The starting design is a nanobody that sits against a largely helical face of the archaeal ribonuclease VapC9.

Target sequence: MKKILLDANFLLLPFESKLDLFGEIERIVGEPHSFFTTKSVKLELERFADLKNKKAVAAGCALSYLLPKIALIEDAGYADDSLFALAKKEKFIVCTNDAGLRSRLRAEKIPTIIMRNHKLALL

Starting nanobody: QVQLQESGGGLVQAGGSLRLSCAASGSTSNIVLEGWYRQAPGKQRELLASIWTNGNIKYADSVKDRFTISRDNAKNTVYLQINSLKPEDTAVYYCNSYTYSRSNPLTEYWGQGTQVTVSS

Co-folded model of the target and the binder:
């Protein structure tokens, strides 16, 4: 069972683009899997939803329509640090486009899903 | 697609009230968020209030004590009650909506606007 860990910006993608997030991850992973995120990512989405822009709309949609479909891991601290710590401790595939988090994950050889040119790729 | 039509604007004396209406037609079941904006001459368009299909409401701090947003789902209509009007509230008022479906990402729609003019 593969465990897929989603950052906040990845949870925005279905609402910002014509992307079937869960379907595309299923196609790329190609085996049984479960979706996860963290409480700190949820809090980050809640902060985005307080802004006065299109990102706030996407964050509100993610909170209302995506979060109920994925497992929520209790954590503390900043989202990126928590995502990295979880991925080191357990076998996660991490979904992120954040350059800093990607660099840390690569250094630890943790598999990562990114979005490039409107397509998802497993690294 | 969604079409939005505002109504209820006009000339009103300071201290008065108006209720603006935004009637939505077309693919209204895909609406996830509706809002009211205004734009005074020479100023940027500003968000006043928004309402999510789950009932969550947000107001701009500048208007939260005087303005009330509400929705009539049976009529596919969103209202903005604007009370204690001031000359500074003079602007074109726009309604806005966002739609989402599995086939289409967030898409933004605007009405044509309705003029509110507050005389002193």
């Amino acid at each position: 069972m593969k465990k897929i860990l989603l950052d906040a910006n990845f949870l925005l993608l279905p609402f910002e683009s014509k992307l079937d997030l869960f379907g595309e991850i299923e196609r790329i992973v190609g085996e049984p899997h479960s979706f996860f995120t963290t409480k700190s990512v949820k809090l980050e989405l809640e902060r985005f939803a307080d802004l006065k822009n299109k990102k706030a709309v996407a964050a509100g949609c993610a909170l209302s329509y995506l979060l109920p479909k994925i497992a929520l891991i209790e954590d503390a601290g900043y989202a990126d640090d928590s995502l990295f710590a979880l991925a080191k401790k357990e076998k996660f595939i991490v979904c992120t486009n954040d350059a800093g988090l990607r660099s840390r994950l690569r250094a630890e050889k943790i598999p990562t899903i990114i979005m490039r040119n409107h397509k998802l790729a497993l690294l | 697609q969604v079409q939005l039509q505002e109504s209820g604007g006009g000339l009103v004396q300071a201290g008065g009230s108006l209720r603006l209406s935004c009637a939505a037609s077309g693919s209204t079941s895909n609406i996830v968020l509706e809002g009211w904006y205004r734009q005074a001459p020479g100023k940027q368009r500003e968000l006043l209030a928004s309402i999510w299909t789950n009932g969550n409401i947000k107001y701009a701090d500048s208007v939260k004590d005087r303005f009330t947003i509400s929705r009539d789902n049976a009529k596919n209509t969103v209202y903005l009650q604007i009370n204690s009007l001031k000359p500074e509230d003079t602007a074109v008022y726009y309604c806005n909506s966002y739609t989402y479906s599995r086939s289409n990402p967030l898409t933004e729609y605007w009405g044509q606007g309705t003029q509110v003019t507050v005389s002193s």

Numbering runs sequentially along each chain, without an antibody scheme. In CDR1, binder Val32 rests on target Cys61 and Tyr65, and Leu33 on target Val57. In CDR2, Trp52 covers target Val57, Gly60 and Cys61, Thr53 hydrogen-bonds to target Tyr65, and Lys58 forms a salt bridge with target Asp50. In CDR3, Tyr98, Tyr100 and Pro105 meet target Val57, Phe15 and Ser17, respectively. Binder Leu106 nestles among target Phe15, Val57 and Ala58, its backbone hydrogen-bonded to that of Phe15.

Every structure and effect on binding here comes from computation rather than experiment. Each candidate is built from, and compared with, the incumbent, the best design so far.

What happens when T53I puts a hydrophobic side chain in CDR2?

Result: Predicted affinity rises, and this candidate becomes the incumbent. Threonine's hydrogen bond to target Tyr65 gives way to isoleucine packing against target Ser64. The whole binder also shifts, so the gain may owe as much to the new seating as to that contact.

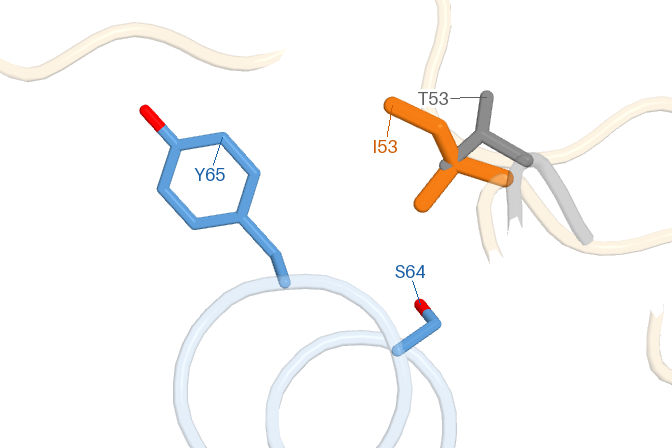
T53I near target Ser64 and Tyr65, with the old binder laid onto the new pose, the old side chain gray, the new one orange and target residues blue. Throughout, dashed lines are the polar contacts of just the one model drawn; some don't hold up in repeat predictions, and the text doesn't count them.

How does K58F in CDR2 fare together with Y100L in CDR3?

Result: Predicted binding is greatly reduced. In the incumbent, Lys58 hydrogen-bonds to the backbone of target Ala49, and Tyr100 lies against target Pro14, Phe15 and Tyr65. Phenylalanine's side chain cannot donate that bond, and leucine lacks a broad ring. Either might matter, but the candidate cannot be placed reliably.

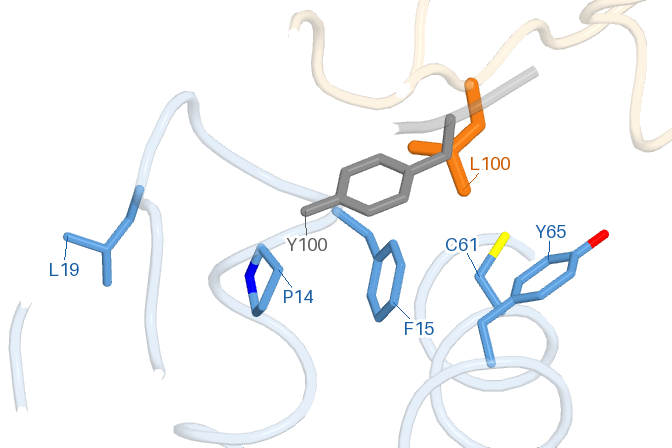
Y100L beside target Pro14, Phe15, Leu19, Cys61 and Tyr65.

What if Y100L comes with S50P in CDR2?

Result: Predicted affinity falls. Binder Ser50 touches target Leu51 in the incumbent, while the candidate's contacts are uncertain. Proline could distort the backbone, adding to any cost of losing the ring at position 100.

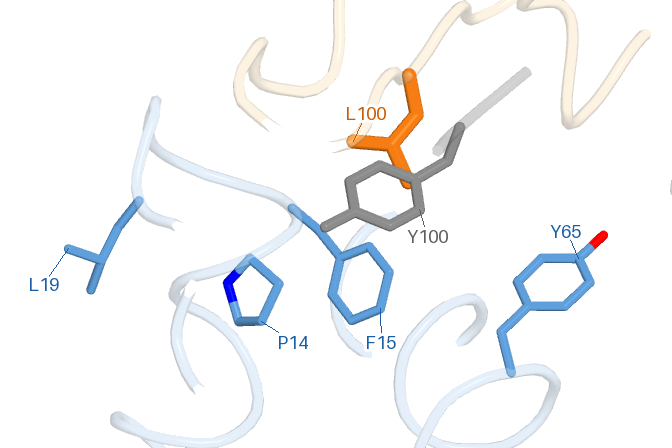
Y100L with target Pro14, Phe15, Leu19 and Tyr65.

What comes of replacing two CDR3 tyrosines through Y98M and Y100V?

Result: Predicted affinity is far lower. The substitutions remove the rings facing target Val57 and the patch around target Phe15, and no dependable pose emerges. Flexible methionine and short valine may cover these surfaces poorly.

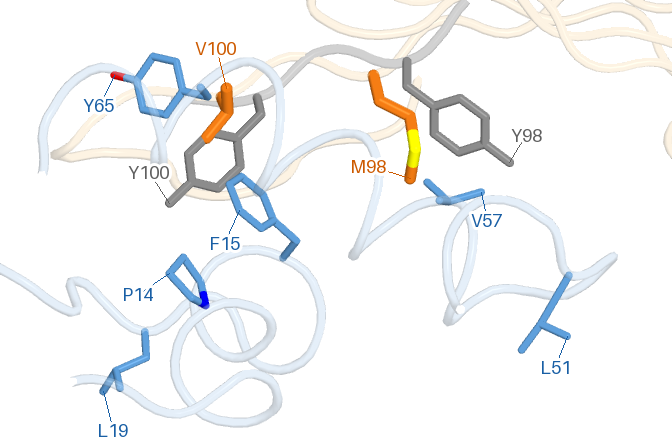
Y100V and Y98M near target Pro14, Phe15, Val57 and Tyr65.

How does CDR3 respond to Y100M with P105K?

Result: Predicted affinity falls sharply, and the binder's placement is unresolved. Pro105 leans on target Lys18 in the incumbent, so lysine could both loosen the loop and bring like charges together. Methionine keeps position 100 hydrophobic but offers target Phe15 no flat face.

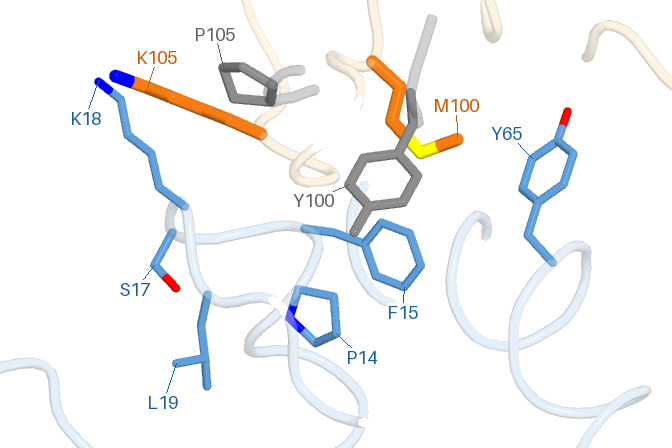
Y100M and P105K near target Pro14, Phe15, Ser17, Lys18 and Tyr65.

And S50N in CDR2, combined with Y100A?

Result: Predicted binding is strongly reduced, with no trustworthy model of the new contacts. Asparagine puts a larger polar group where serine meets target Leu51. Alanine probably cannot span target Pro14, Phe15 and Tyr65 as tyrosine does.

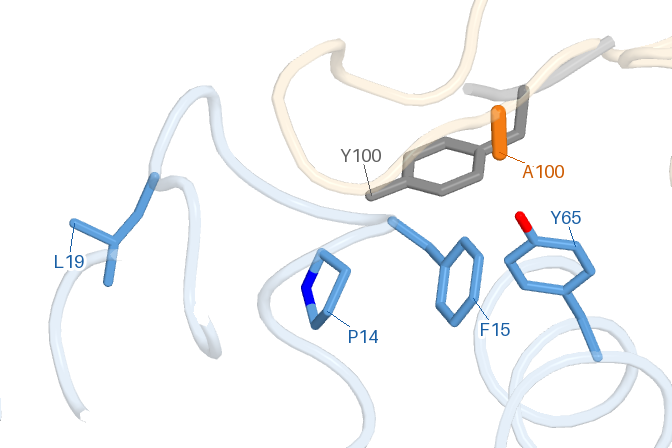
Y100A facing target Pro14, Phe15, Leu19 and Tyr65.

What does L33Y in CDR1 do on its own?

Result: Predicted affinity is much lower. In this incumbent, Leu33 sits against target Leu51. The longer, hydroxyl-tipped tyrosine may not fit that arrangement, though the candidate's pose is too uncertain to show a clash.

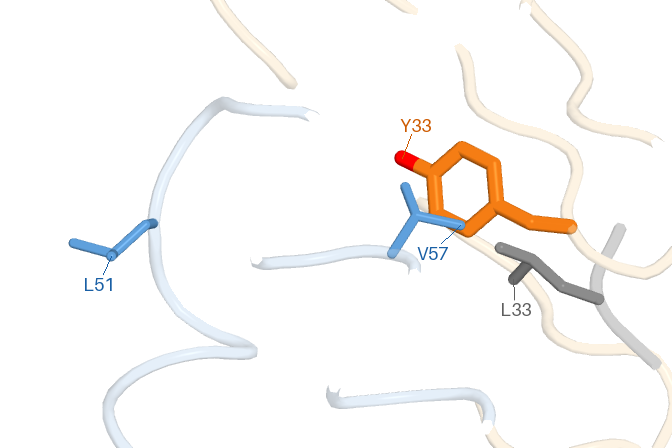
L33Y next to target Leu51 and Val57.

What follows from W52L in CDR2 plus P105H in CDR3?

Result: Predicted affinity falls steeply, and no convincing pose remains. Binder Trp52 spreads over target Gly60, Cys61 and Ser64, small helix residues that plausibly suit a flat ring better than leucine. Histidine also replaces the rigid proline beside target Lys18, so either substitution could be responsible.

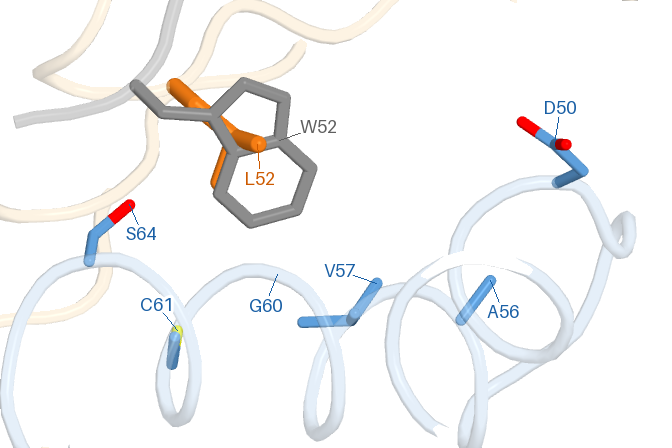
W52L opposite target Val57, Gly60, Cys61 and Ser64.

How do the more polar CDR3 side chains of Y100R and L106H perform?

Result: Predicted binding is greatly reduced. Both original residues touch target Phe15, and their replacements cannot be located with confidence. Arginine and histidine may be costly to bury against such a nonpolar ring.

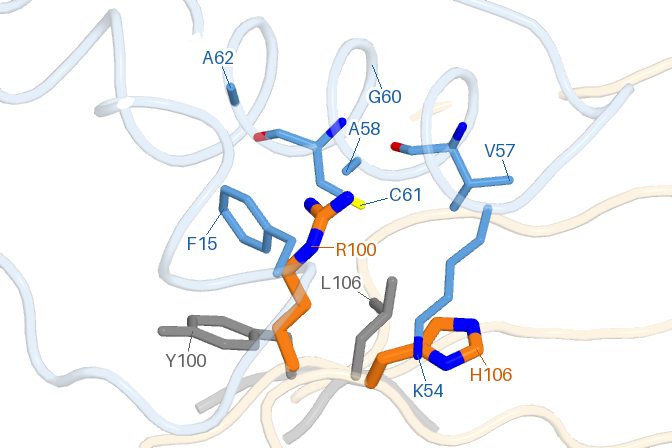
Y100R and L106H, laid onto the earlier design's pose, near target Phe15, Val57, Ala58 and Cys61.

What if aromatic rings are exchanged in CDR2 and CDR3, with W52F and Y100W?

Result: Predicted binding is improved, and both substitutions carry forward. Phe52 keeps the contacts with target Gly60, Cys61 and Ser64 and adds Leu51 and Tyr65. Trp100 leaves target Tyr65 but stays on Pro14 and Phe15, and hydrogen-bonds to the Pro14 backbone, as its ring NH allows.

Elsewhere, the backbones of binder Val32 and Ile53 gain hydrogen bonds to target Tyr65, which Ile53 now also presses against, while binder Asn54 loses its packing with target Ser64. Neither substitution can be credited alone.

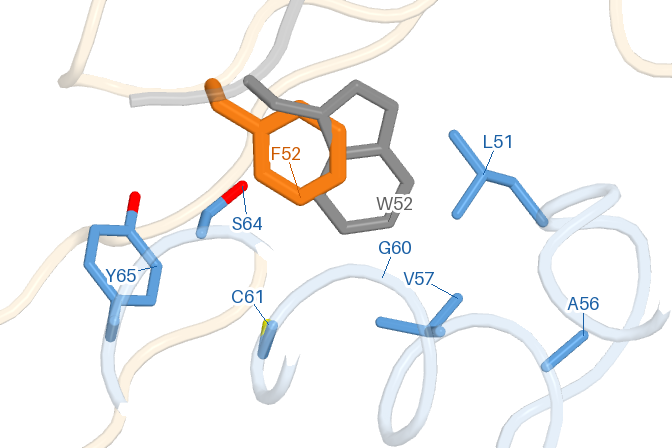
W52F among target Leu51, Gly60, Cys61, Ser64 and Tyr65.

On this incumbent, what is the effect of L33Y together with S103D in CDR3?

Result: Predicted affinity is higher, and both are kept. Tyr33 rests on target Val57, as Leu33 does just before it. Asp103, like serine, only grazes target Lys18, though the opposite charges may help.

Binder Lys58 regains its salt bridge with target Asp50, and framework Leu47 moves from target Leu51 to Lys52. Binder Val32 trades its hydrogen bond to target Tyr65 for contact with Cys61, and binder Phe52 leaves target Leu51. L33Y, so costly earlier, may be tolerated because position 33 now faces a different neighbor, or because Asp103 compensates.

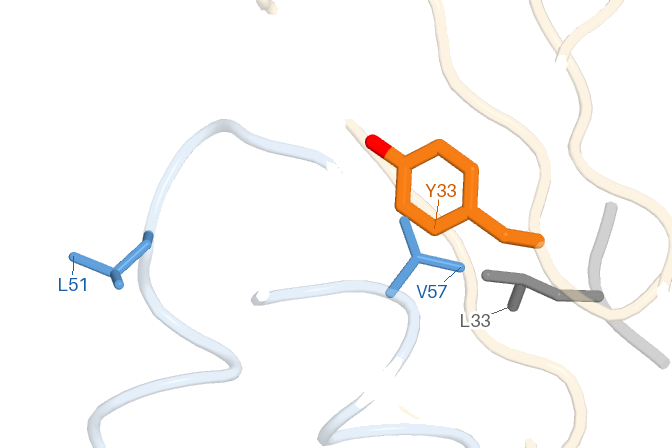
L33Y shown with target Leu51 and Val57.

Where do D103Y and P105I in CDR3 lead?

Result: Predicted affinity is far lower, and the pose becomes unreliable. Tyrosine removes the negative charge near target Lys18, and isoleucine replaces the proline now resting on target Ser17. Losing proline's restraint on the loop is one possible cause.

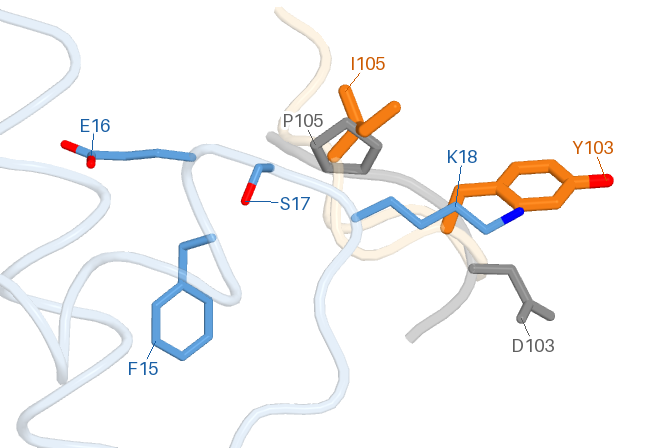
P105I and D103Y, laid onto the earlier design's pose, beside target Phe15, Glu16, Ser17 and Lys18.

What about two tyrosines in CDR2, F52Y and N54Y?

Result: Predicted binding is sharply reduced. In the incumbent, Phe52 lies over target Gly60 and Asn54 hydrogen-bonds to target Ser64. An added hydroxyl and a bulky ring might crowd the helix, but there is no credible pose to check this against.

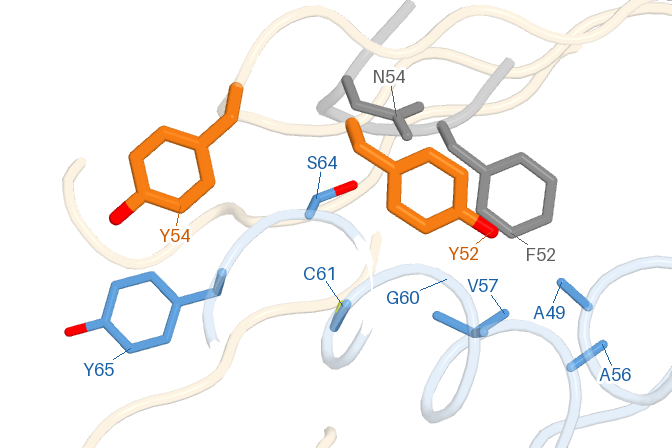
F52Y and N54Y along target Gly60, Cys61, Ser64 and Tyr65.

How does Y98M fare alongside D103Q?

Result: Predicted affinity falls a long way. Met98 still touches target Lys54 and Val57, and Gln103 still skims target Lys18. Binder Ile53 gains contact with target Tyr65, while binder Phe52 loses target Gly60. These modest changes hardly explain the drop, though the missing ring or negative charge may contribute.

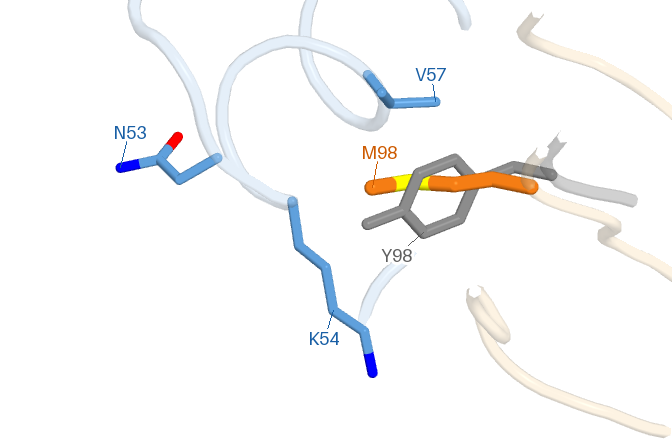
Y98M near target Asn53, Lys54 and Val57.

What do E34T in CDR1 and S101T in CDR3 bring?

Result: Predicted affinity rises, making this the incumbent. Neither position has a lasting contact with the target before or after, so contacts do not explain the gain. Branched threonines might steady the loops, or removing glutamate's charge might help.

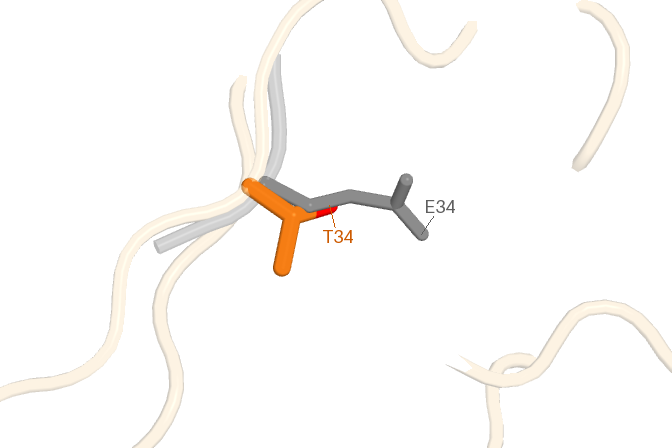
E34T, with no target residue close enough to be drawn.

What happens when I53S puts a small polar side chain in CDR2?

Result: Predicted binding is greatly reduced. Ile53 only brushes target Ser64 and Tyr65, whereas serine hydrogen-bonds to Tyr65, and binder Phe52 gains target Cys61. However, binder Leu47, Trp100 and Leu106 lose their packing against target Lys52, Tyr65 and Lys54, respectively. As with the original threonine, a hydroxyl here may favor a poorer overall seating.

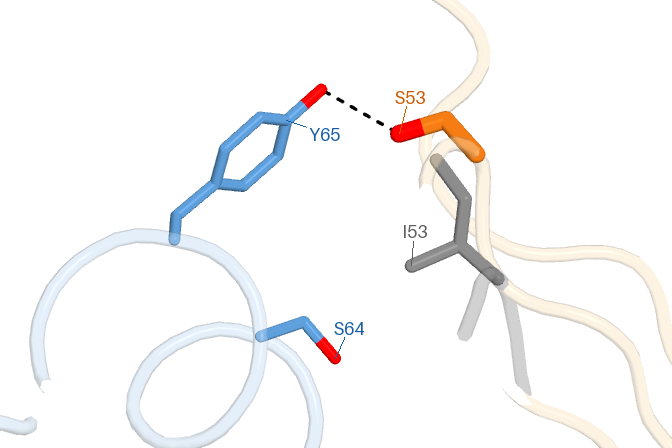
I53S beside target Ser64 and Tyr65.

The best design overall carries L33Y, E34T, W52F, T53I, Y100W, S101T and S103D. Its predicted affinity is far higher than the starting design's, and its interface is modelled with confidence.

Final nanobody: QVQLQESGGGLVQAGGSLRLSCAASGSTSNIVYTGWYRQAPGKQRELLASIFINGNIKYADSVKDRFTISRDNAKNTVYLQINSLKPEDTAVYYCNSYTWTRDNPLTEYWGQGTQVTVSS

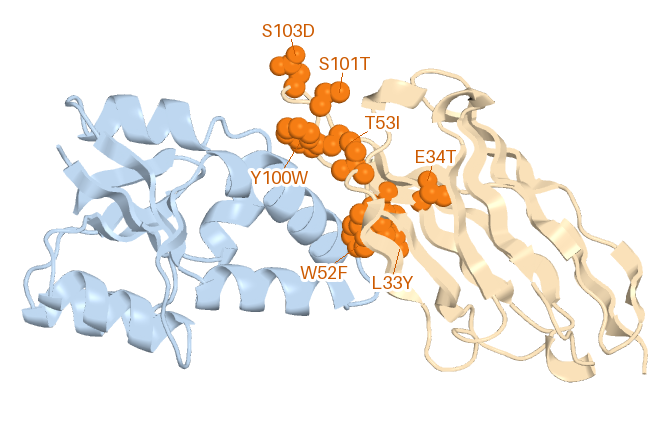
The whole final complex, with the target pale blue, the binder pale orange and side chains that differ from the start as orange spheres.

Against VapC9, the predictions favor aromatic and hydrophobic cover for target Phe15 and the helix face from Lys54 to Tyr65. Binder Trp100 and Leu106 flank target Phe15 and hydrogen-bond to the target's backbone. Binder Tyr33 and Tyr98 cover target Val57, binder Phe52 lies on target Gly60, and binder Val32 meets target Cys61 and Tyr65. Polar contacts complete the interface, with binder Asn54 bonding to target Ser64 and binder Lys58 pairing with target Asp50.

The predictions also favor isoleucine over a small hydroxyl side chain at binder position 53, even at the price of a hydrogen bond, and they accept Tyr33 only in some settings. On the weaker evidence of paired substitutions, they argue against nonaromatic residues at binder positions 52, 98 and 100, against tyrosines at both 52 and 54, and against giving up Asp103, Pro105 or Leu106.